# Mutating an antibody Fv against a Roadblock/LAMTOR2 protein

The target is a bacterial Roadblock/LAMTOR2 domain-containing protein: MMVERLRELQASSPDIEASAIVSVDGLTIASALPQGVEEDRVSAMSAAMLSLGERIANELGRGSLDQVYIKGEKGYVVLMSVGEEAVLTALAREQAKLGLLFLDMRRAAEDLTKMI

The starting Fv, numbered sequentially along each chain: VH: EVKLLESGGGLVKPGGSLKLSCTASGIKLEFFETSWVRQIPEKRLEWVASIENNGKIYYPDSVAGRFTISRDNVRNILYLQMSSLRSEDTALYYCARRKRLSYWGQGTLVTVSS VL: DIVMTQAAFSNPVTLGTSASISCRSTKSVVYDFFGDGFYWYLQKPGQSPQLLIYQITNRYSGVPNRFSSSGSGTDFTLRISRVEAEDVGVYYCAQGEDDQLTFGGGTKLEIK

Predicted structure:
């Protein structure tokens, strides 16, 4: 069910190369990752991004964390909340349009919230 | 809305056994770490068992070898099998979502007394 | 073994004033992005505990900003500005390390 939804996200948003649902504790719930990408590493990094992002948003008066993105030379890593207990992480190509990427991911996050 | 409901508590003699259940709705236990935490009324809280989504299990020394946590993913129920019970095990037993313990049940009372 | 120490009672406070609750641990809390941290819980009379603060300073969803937490190493403080009647209860600190969780003895907040 969830893996299928991740695959649908990647099929409808071809700039998304990989995605995963990770608990706020850093444990993988579901993933659609390319070969050679280790689930535990992606999950640990997602939890780190969530933890630091939450602290920064709180300390600087920005409210509850909604999303984090990191732009690297070869693309993006984007994290969005899935309810209060999980996050959706996606790896996207450098040519991805951020507005469309966020929209597609938010729709997926809403669907995934119902499944967990 | 996440709900956790404990059951199975009661009166048991020292050396006896008891199995507690925690029925969950609004989350699927198979995706989250969950725990049993106990409380002597109006006194301290003590963690007694955890199970991760991948099935890895942890206990403190105080209950190791006497308590067994398990999970039924189909029925969405968390269990605590307690054996060799002692008077010190008398407490209100909660199930809770770890690691932040963001959701707690209302607890089920276990009394170990002759 | 980790021991978390709290005074059993706070000084009674007048509604609308501030309260502080201290917690001391025998083992230093070290922040890391993947690990356990430091927590505060409130147990109101007749209720289950509820999460207030995680990772030392982060307020849980729905917790008013009049609750704040500070500290490092072994010493931590929960501060409640403008105490309200609904804040009555027992406040527990807790420390997670690896696969274990240890609670303090709890501090009862009373209104006068």
């Amino acid at each position: 069910m969830m893996v299928e939804r991740l695959r649908e996200l990647q099929a409808s948003s071809p700039d998304i190369e990989a995605s995963a649902i990770v608990s706020v504790d850093g444990l993988t719930i579901a993933s659609a990752l390319p070969q050679g990408v280790e689930e535990d590493r992606v999950s640990a990094m997602s939890a780190a991004m969530l933890s630091l992002g939450e602290r920064i948003a709180n300390e600087l008066g920005r409210g509850s964390l909604d999303q984090v993105y990191i732009k690297g030379e070869k693309g993006y890593v984007v994290l969005m909340s899935v309810g209060e207990e999980a996050v959706l992480t996606a790896l996207a190509r450098e040519q991805a349009k951020l507005g469309l990427l966020f929209l597609d991911m938010r729709r997926a996050a809403e669907d995934l919230t119902k499944m967990i | 809305e996440v709900k956790l409901l404990e059951s199975g508590g009661g009166l048991v003699k020292p050396g006896g056994s008891l199995k507690l259940s925690c029925t969950a709705s609004g989350i699927k236990l198979e995706f989250f770490e969950t725990s049993w935490v106990r409380q002597i009324p109006e006194k301290r809280l003590e963690w007694v068992a955890s199970i991760e989504n991948n099935g890895k299990i942890y206990y403190p020394d105080s209950v190791a070898g006497r308590f067994t946590i398990s999970r039924d993913n189909v029925r969405n129920i968390l269990y605590l099998q307690m054996s060799s019970l002692r008077s010190e095990d008398t407490a209100l037993y909660y199930c809770a979502r770890r690691k932040r313990l963001s959701y707690w049940g209302q607890g089920t009372l276990v009394t170990v007394s002759s | 073994d980790i021991v978390m120490t709290q005074a059993a009672f706070s000084n009674p406070v007048t509604l609308g004033t501030s309260a502080s609750i201290s917690c001391r641990s025998t083992k230093s809390v070290v922040y890391d992005f993947f690990g356990d941290g430091f927590y505060w819980y409130l147990q109101k009379p007749g209720q289950s505990p509820q999460l207030l603060i995680y990772q030392i300073t982060n307020r849980y969803s729905g917790v008013p900003n009049r609750f704040s937490s500070s500290g490092s190493g072994t010493d931590f403080t929960l501060r409640i500005s403008r105490v309200e009647a609904e804040d009555v209860g027992v406040y527990y600190c807790a420390q997670g390390e690896d696969d274990q969780l240890t609670f303090g003895g709890g501090t009862k907040l009373e209104i006068k």

All structures, and all verdicts on whether a mutation strengthens, weakens or maintains binding, are computed rather than measured.

## VH Ala26 and Ile103, VL Lys59 and Gly61

Problem: What follows from alanine in place of VH Gly26, isoleucine in place of VH Tyr103, lysine in place of VL Arg59 and glycine in place of VL Ser61?

Solution: The design scores below the start, which remains the incumbent. VH Tyr103, VL Arg59 and VL Ser61 originally hydrogen-bond to target Glu85, Asn58 and Glu84, respectively. Losing the tyrosine and serine hydroxyls may matter, though the mutant cannot be placed reliably.

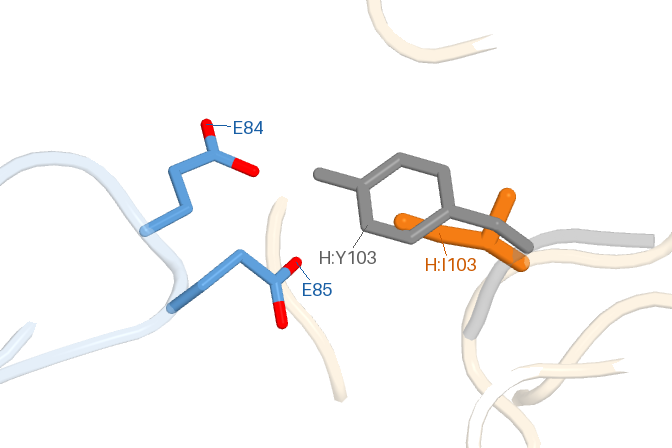
Isoleucine (orange) in place of VH Tyr103 (gray), with target Glu84 and Glu85 (blue). Throughout, dashed lines are the polar contacts of just the one model drawn; a bond that most other predictions lack is treated as absent in the text.

## VH Gly98 and Phe99, VL Asp30 and Pro35

Problem: What about glycine in place of VH Arg98, phenylalanine in place of VH Lys99, aspartate in place of VL Val30 and proline in place of VL Gly35?

Solution: Predicted affinity rises sharply, making this the incumbent. The contacts do not readily explain why. VH Lys99 rests against target Asp25 and bonds to it through the backbone, whereas phenylalanine only grazes it, as does either residue at VH 98. Neither VL position makes steady contact, and no single mutation can be credited.

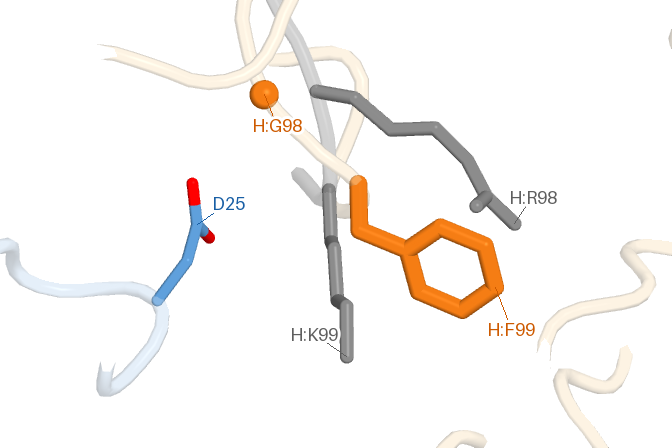
Phenylalanine in place of VH Lys99 and glycine in place of VH Arg98, with target Asp25.

## VH Pro27 and Ala31

Problem: How does the incumbent respond to proline in place of VH Ile27 and alanine in place of VH Phe31?

Solution: The pair is predicted to be very damaging. VH Ile27 lies against target Glu85, and VH Phe31 covers target Met2, Ile29 and Ile116. The new contacts are uncertain, but alanine is probably too small for that hydrophobic patch.

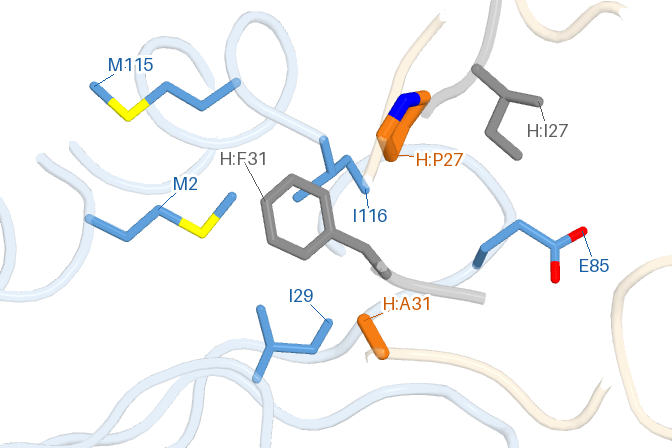
Alanine in place of VH Phe31 and proline in place of VH Ile27, with target Met2, Ile29, Glu85 and Ile116.

## VH Leu32, VL Phe60

Problem: What comes of leucine in place of VH Phe32 and phenylalanine in place of VL Tyr60?

Solution: This design scores above the incumbent and replaces it. Leucine keeps contact with target Glu85 but gives up Ser23, Ile29 and Ile116. Meanwhile, VH Ile27 and Arg97 reach target Ile116, the arginine losing its salt bridge to target Glu85. VL Phe60 settles against target Glu84, where tyrosine has no steady contact. Either mutation could be responsible.

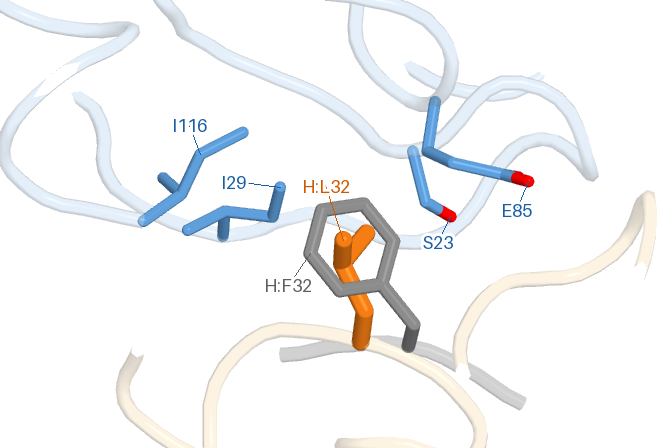
Leucine in place of VH Phe32, with target Ser23, Ile29, Glu85 and Ile116.

## VH Arg102, VL Ala36

Problem: How do arginine in place of VH Ser102 and alanine in place of VL Asp36 fare?

Solution: Predicted affinity falls. Serine hydrogen-bonds to target Glu85, which arginine scarcely meets despite its complementary charge. The backbone bond from VH Arg100 to that glutamate also disappears. VL 36 makes no steady contact either way, so poor fit of the long arginine is a plausible cause.

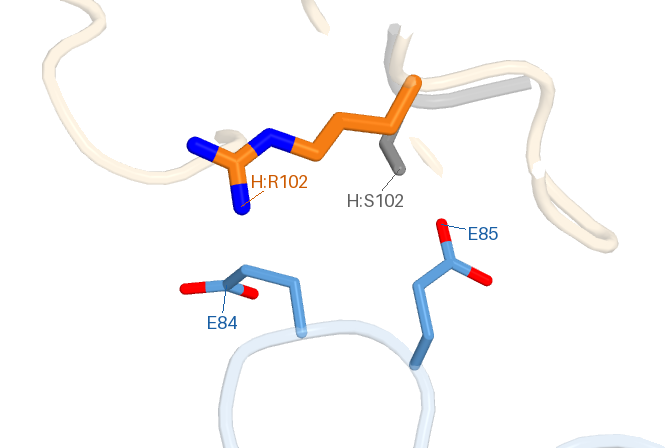
Arginine in place of VH Ser102, with target Glu84 and Glu85.

## VH Glu100, VL Ala57

Problem: What happens with glutamate in place of VH Arg100 and alanine in place of VL Thr57?

Solution: The design scores far below the incumbent, with no dependable pose. VH Arg100 forms a salt bridge with target Glu54 and also contacts Val24, Glu84 and Glu85; these acidic surroundings probably repel glutamate. VL Thr57 only brushes target Asn58.

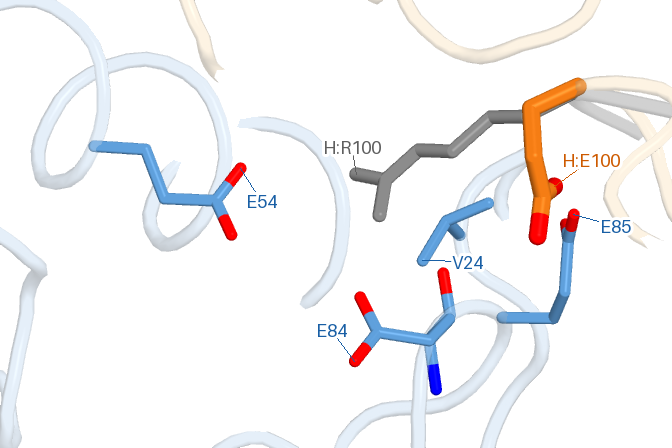
Glutamate in place of VH Arg100, overlaid on the incumbent's pose, with target Val24, Glu54, Glu84 and Glu85.

## VH Gly31, Ser98 and Ser100, VL Ile60

Problem: What about glycine in place of VH Phe31, serine in place of both VH Gly98 and Arg100, and isoleucine in place of VL Phe60?

Solution: Predicted affinity falls steeply. The new geometry is unresolved, but the mutations remove the rings against target Ile29 and Glu84, along with the charge paired with target Glu54. Any of these losses could contribute.

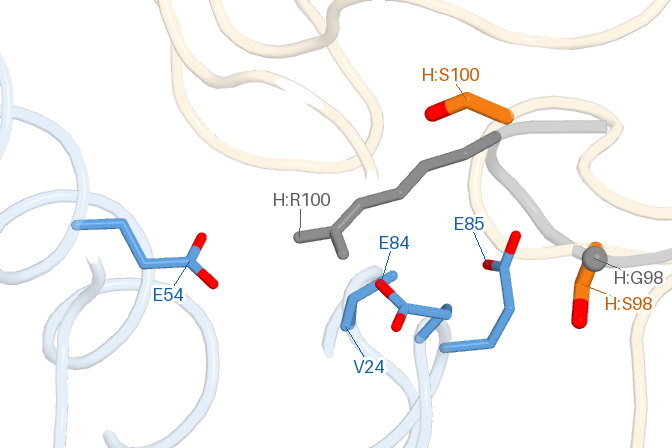
Serine in place of VH Arg100 and Gly98, overlaid on the incumbent's pose, with target Val24, Glu54, Glu84 and Glu85.

## VH Ile98, VL Val54

Problem: Where do isoleucine in place of VH Gly98 and valine in place of VL Tyr54 leave the design?

Solution: It scores far below the incumbent and lacks a trustworthy pose. Valine cannot reproduce the framework tyrosine's hydrogen bond to target Glu54. VH Gly98 hardly meets target Glu85, but a branched replacement might distort CDR-H3.

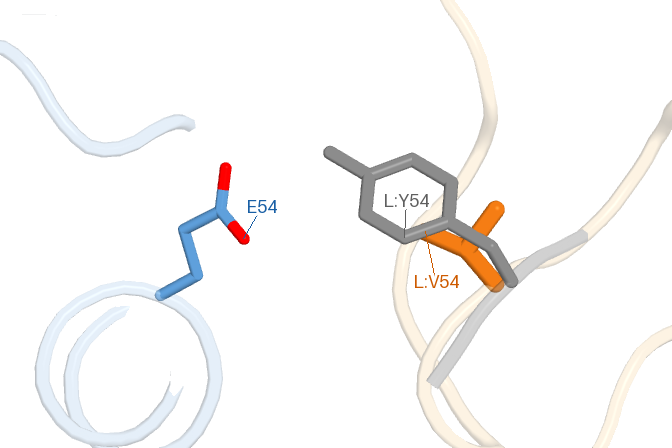
Valine in place of VL Tyr54, overlaid on the incumbent's pose, with target Glu54.

## VH Leu100, VL His54

Problem: What results from leucine in place of VH Arg100 and histidine in place of VL Tyr54?

Solution: The combination is predicted to be severely damaging. Leucine retains the packing and backbone bond with target Glu85 but loses arginine's other contacts, while histidine makes no lasting contact. Both positions thus release target Glu54, suggesting that it is an important anchor.

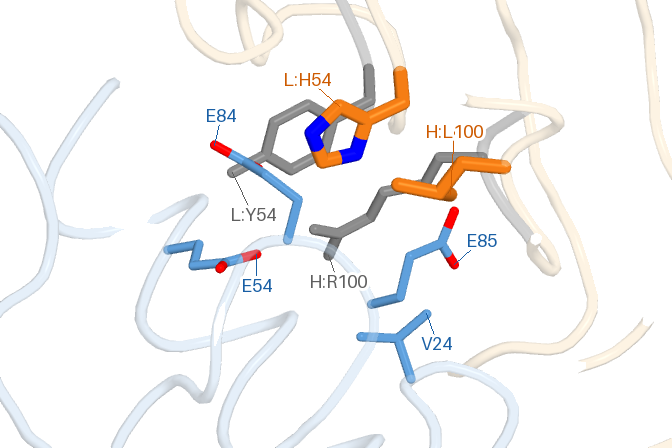
Leucine in place of VH Arg100 and histidine in place of VL Tyr54, with target Val24, Glu54, Glu84 and Glu85.

## VH Gln102, VL Asn33

Problem: How about glutamine in place of VH Ser102 and asparagine in place of VL Phe33?

Solution: Predicted affinity falls a long way, and the binding arrangement is unclear. Glutamine can hydrogen-bond but may be too long for serine's spot against target Glu85. VL Phe33 only skims target Ala48 here, though losing its ring could also matter.

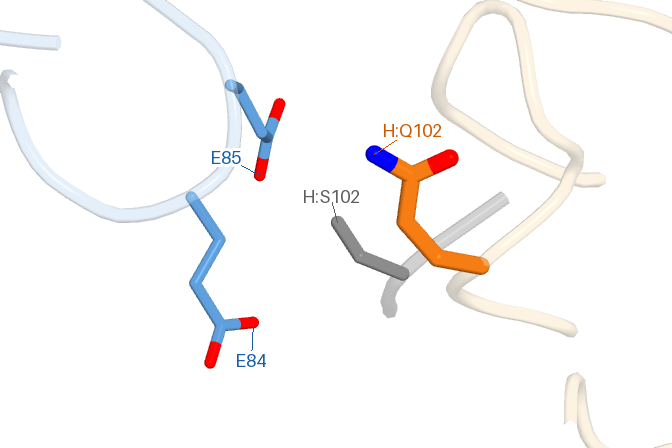
Glutamine in place of VH Ser102, with target Glu84 and Glu85.

## VH Ser97, VL Arg54

Problem: What do serine in place of VH Arg97 and arginine in place of VL Tyr54 do?

Solution: They are predicted to be strongly damaging. Serine is probably too short to keep VH Arg97's bond to the target Ile116 backbone. Arginine could in principle replace tyrosine as a partner for target Glu54, but no reliable pose supports that.

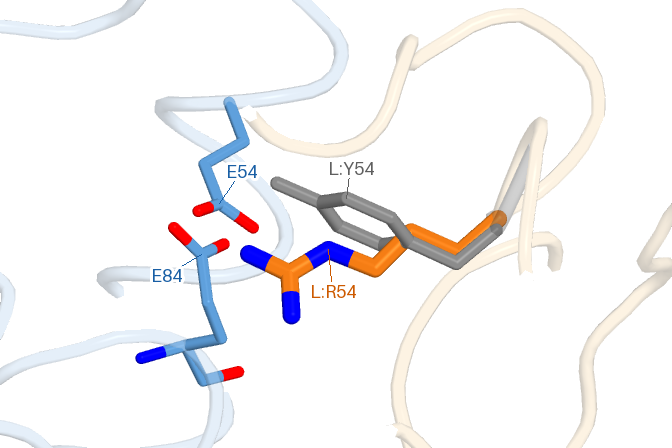
Arginine in place of VL Tyr54, overlaid on the incumbent's pose, with target Glu54 and Glu84.

## VH Gly100, VL Thr58

Problem: What follows from glycine in place of VH Arg100 and threonine in place of VL Asn58?

Solution: The design scores far below the incumbent, its placement uncertain. VL Asn58 makes only glancing contacts, so the likelier cause is glycine, which removes the salt bridge to target Glu54 and may loosen the loop.

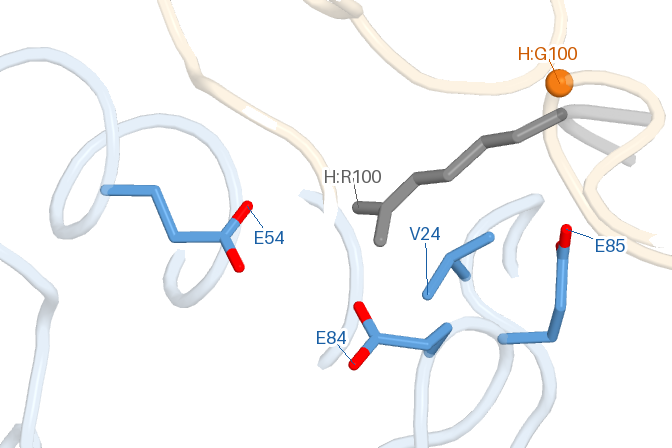
Glycine in place of VH Arg100, overlaid on the incumbent's pose, with target Val24, Glu54, Glu84 and Glu85.

## VH Arg33, VL Val58

Problem: How do arginine in place of VH Glu33 and valine in place of VL Asn58 fare?

Solution: The pair is predicted to be advantageous and is carried forward. VH Glu33 sits near the like-charged target Asp25; arginine only grazes it, so any benefit may be relief from repulsion. Valine packs against target Arg55, which asparagine merely brushes, and VL Thr57 gains a hydrogen bond to target Glu59. The mutations' contributions cannot be separated.

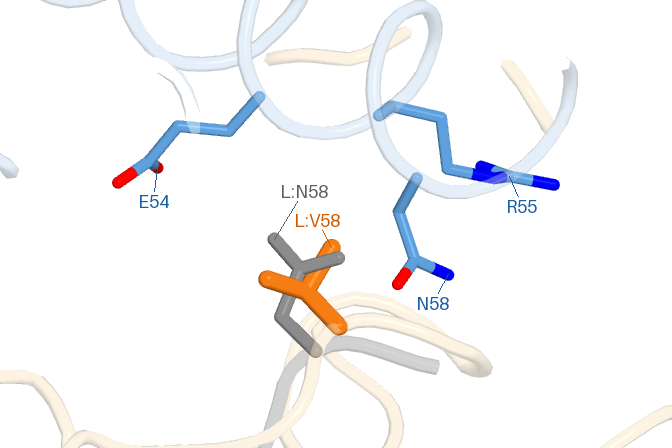
Valine in place of VL Asn58, with target Glu54, Arg55 and Asn58.

## VH Leu27 and Asp102, VL Asp54 and Pro61

Problem: What about leucine in place of VH Ile27, aspartate in place of both VH Ser102 and VL Tyr54, and proline in place of VL Ser61?

Solution: Predicted affinity falls sharply. Acids replace the hydroxyl-bearing partners of target Glu85 and Glu54, so repulsion is likely, although no firm structure emerges to show it.

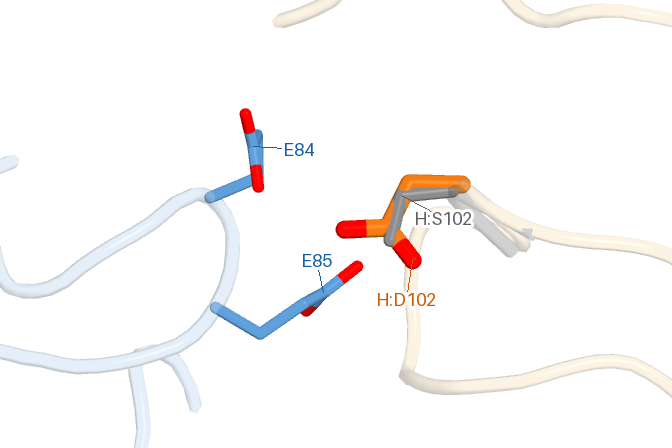
Aspartate in place of VH Ser102, overlaid on the incumbent's pose, with target Glu84 and Glu85.

## VH Lys33 and Asp101, VL Leu60 and Asp61

Problem: What happens with lysine in place of VH Arg33, aspartate in place of both VH Leu101 and VL Ser61, and leucine in place of VL Phe60?

Solution: This design scores far below the incumbent, with its contacts undetermined. VH Leu101 and VL Ser61 lightly touch target Glu85 and Glu84, respectively, so aspartates there may be repelled. The ring against target Glu84 is also lost.

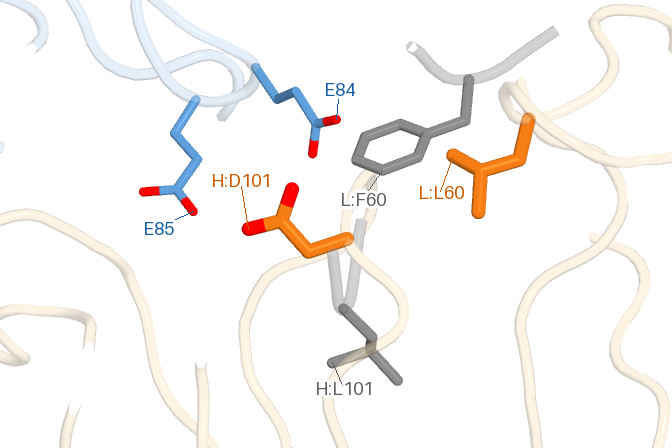
Aspartate in place of VH Leu101 and leucine in place of VL Phe60, with target Glu84 and Glu85.

## VH Leu31, Glu32 and Lys53, VL Ser33

Problem: What comes of leucine in place of VH Phe31, glutamate in place of VH Leu32, lysine in place of VH Asn53 and serine in place of VL Phe33?

Solution: The set is predicted to be highly damaging and yields no convincing pose. In the incumbent, VH Phe31 covers the hydrophobic patch, VH Asn53 bonds to the target Thr28 backbone, and VL Phe33 lies against target Leu52 and Arg55. All may be disrupted, while target Glu85 may repel the new glutamate.

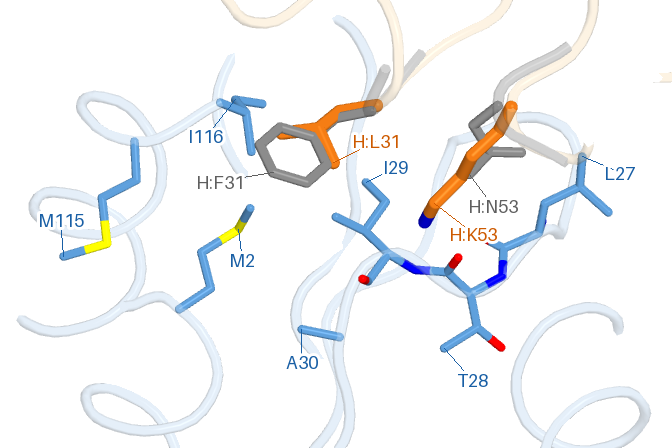
Leucine in place of VH Phe31 and lysine in place of VH Asn53, overlaid on the incumbent's pose, with target Met2, Leu27, Thr28, Ile29 and Ile116.

## What the predictions favor

The best design scores far above the start, carrying VH Leu32, Arg33, Gly98 and Phe99 with VL Asp30, Pro35, Val58 and Phe60: VH: EVKLLESGGGLVKPGGSLKLSCTASGIKLEFLRTSWVRQIPEKRLEWVASIENNGKIYYPDSVAGRFTISRDNVRNILYLQMSSLRSEDTALYYCARGFRLSYWGQGTLVTVSS VL: DIVMTQAAFSNPVTLGTSASISCRSTKSVDYDFFPDGFYWYLQKPGQSPQLLIYQITVRFSGVPNRFSSSGSGTDFTLRISRVEAEDVGVYYCAQGEDDQLTFGGGTKLEIK

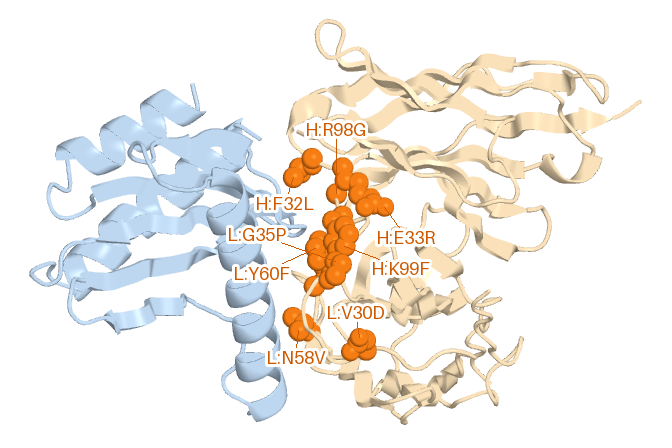
The final complex, with the target pale blue, the binder pale orange and mutated side chains as orange spheres.

Because mutations always come in groups, preferences at single positions are inferences. The predictions favor well-fitted partners for the target's glutamates: positive VH Arg100 and hydrogen-bonding VL Tyr54 for Glu54, small polar VH Ser102 for Glu85, and aromatic VL Phe60 against Glu84. They also favor nonpolar packing, with VH Phe31 over target Met2, Ile29 and Ile116, and VL Phe33 and Val58 along target Arg55.

They disfavor acids near target Asp25, Glu54, Glu84 and Glu85, smaller residues at VH 31, and long ones at VH 102. Positive charge alone appears insufficient: designs with arginine at VH 102 or VL 54 score below those that keep serine and tyrosine.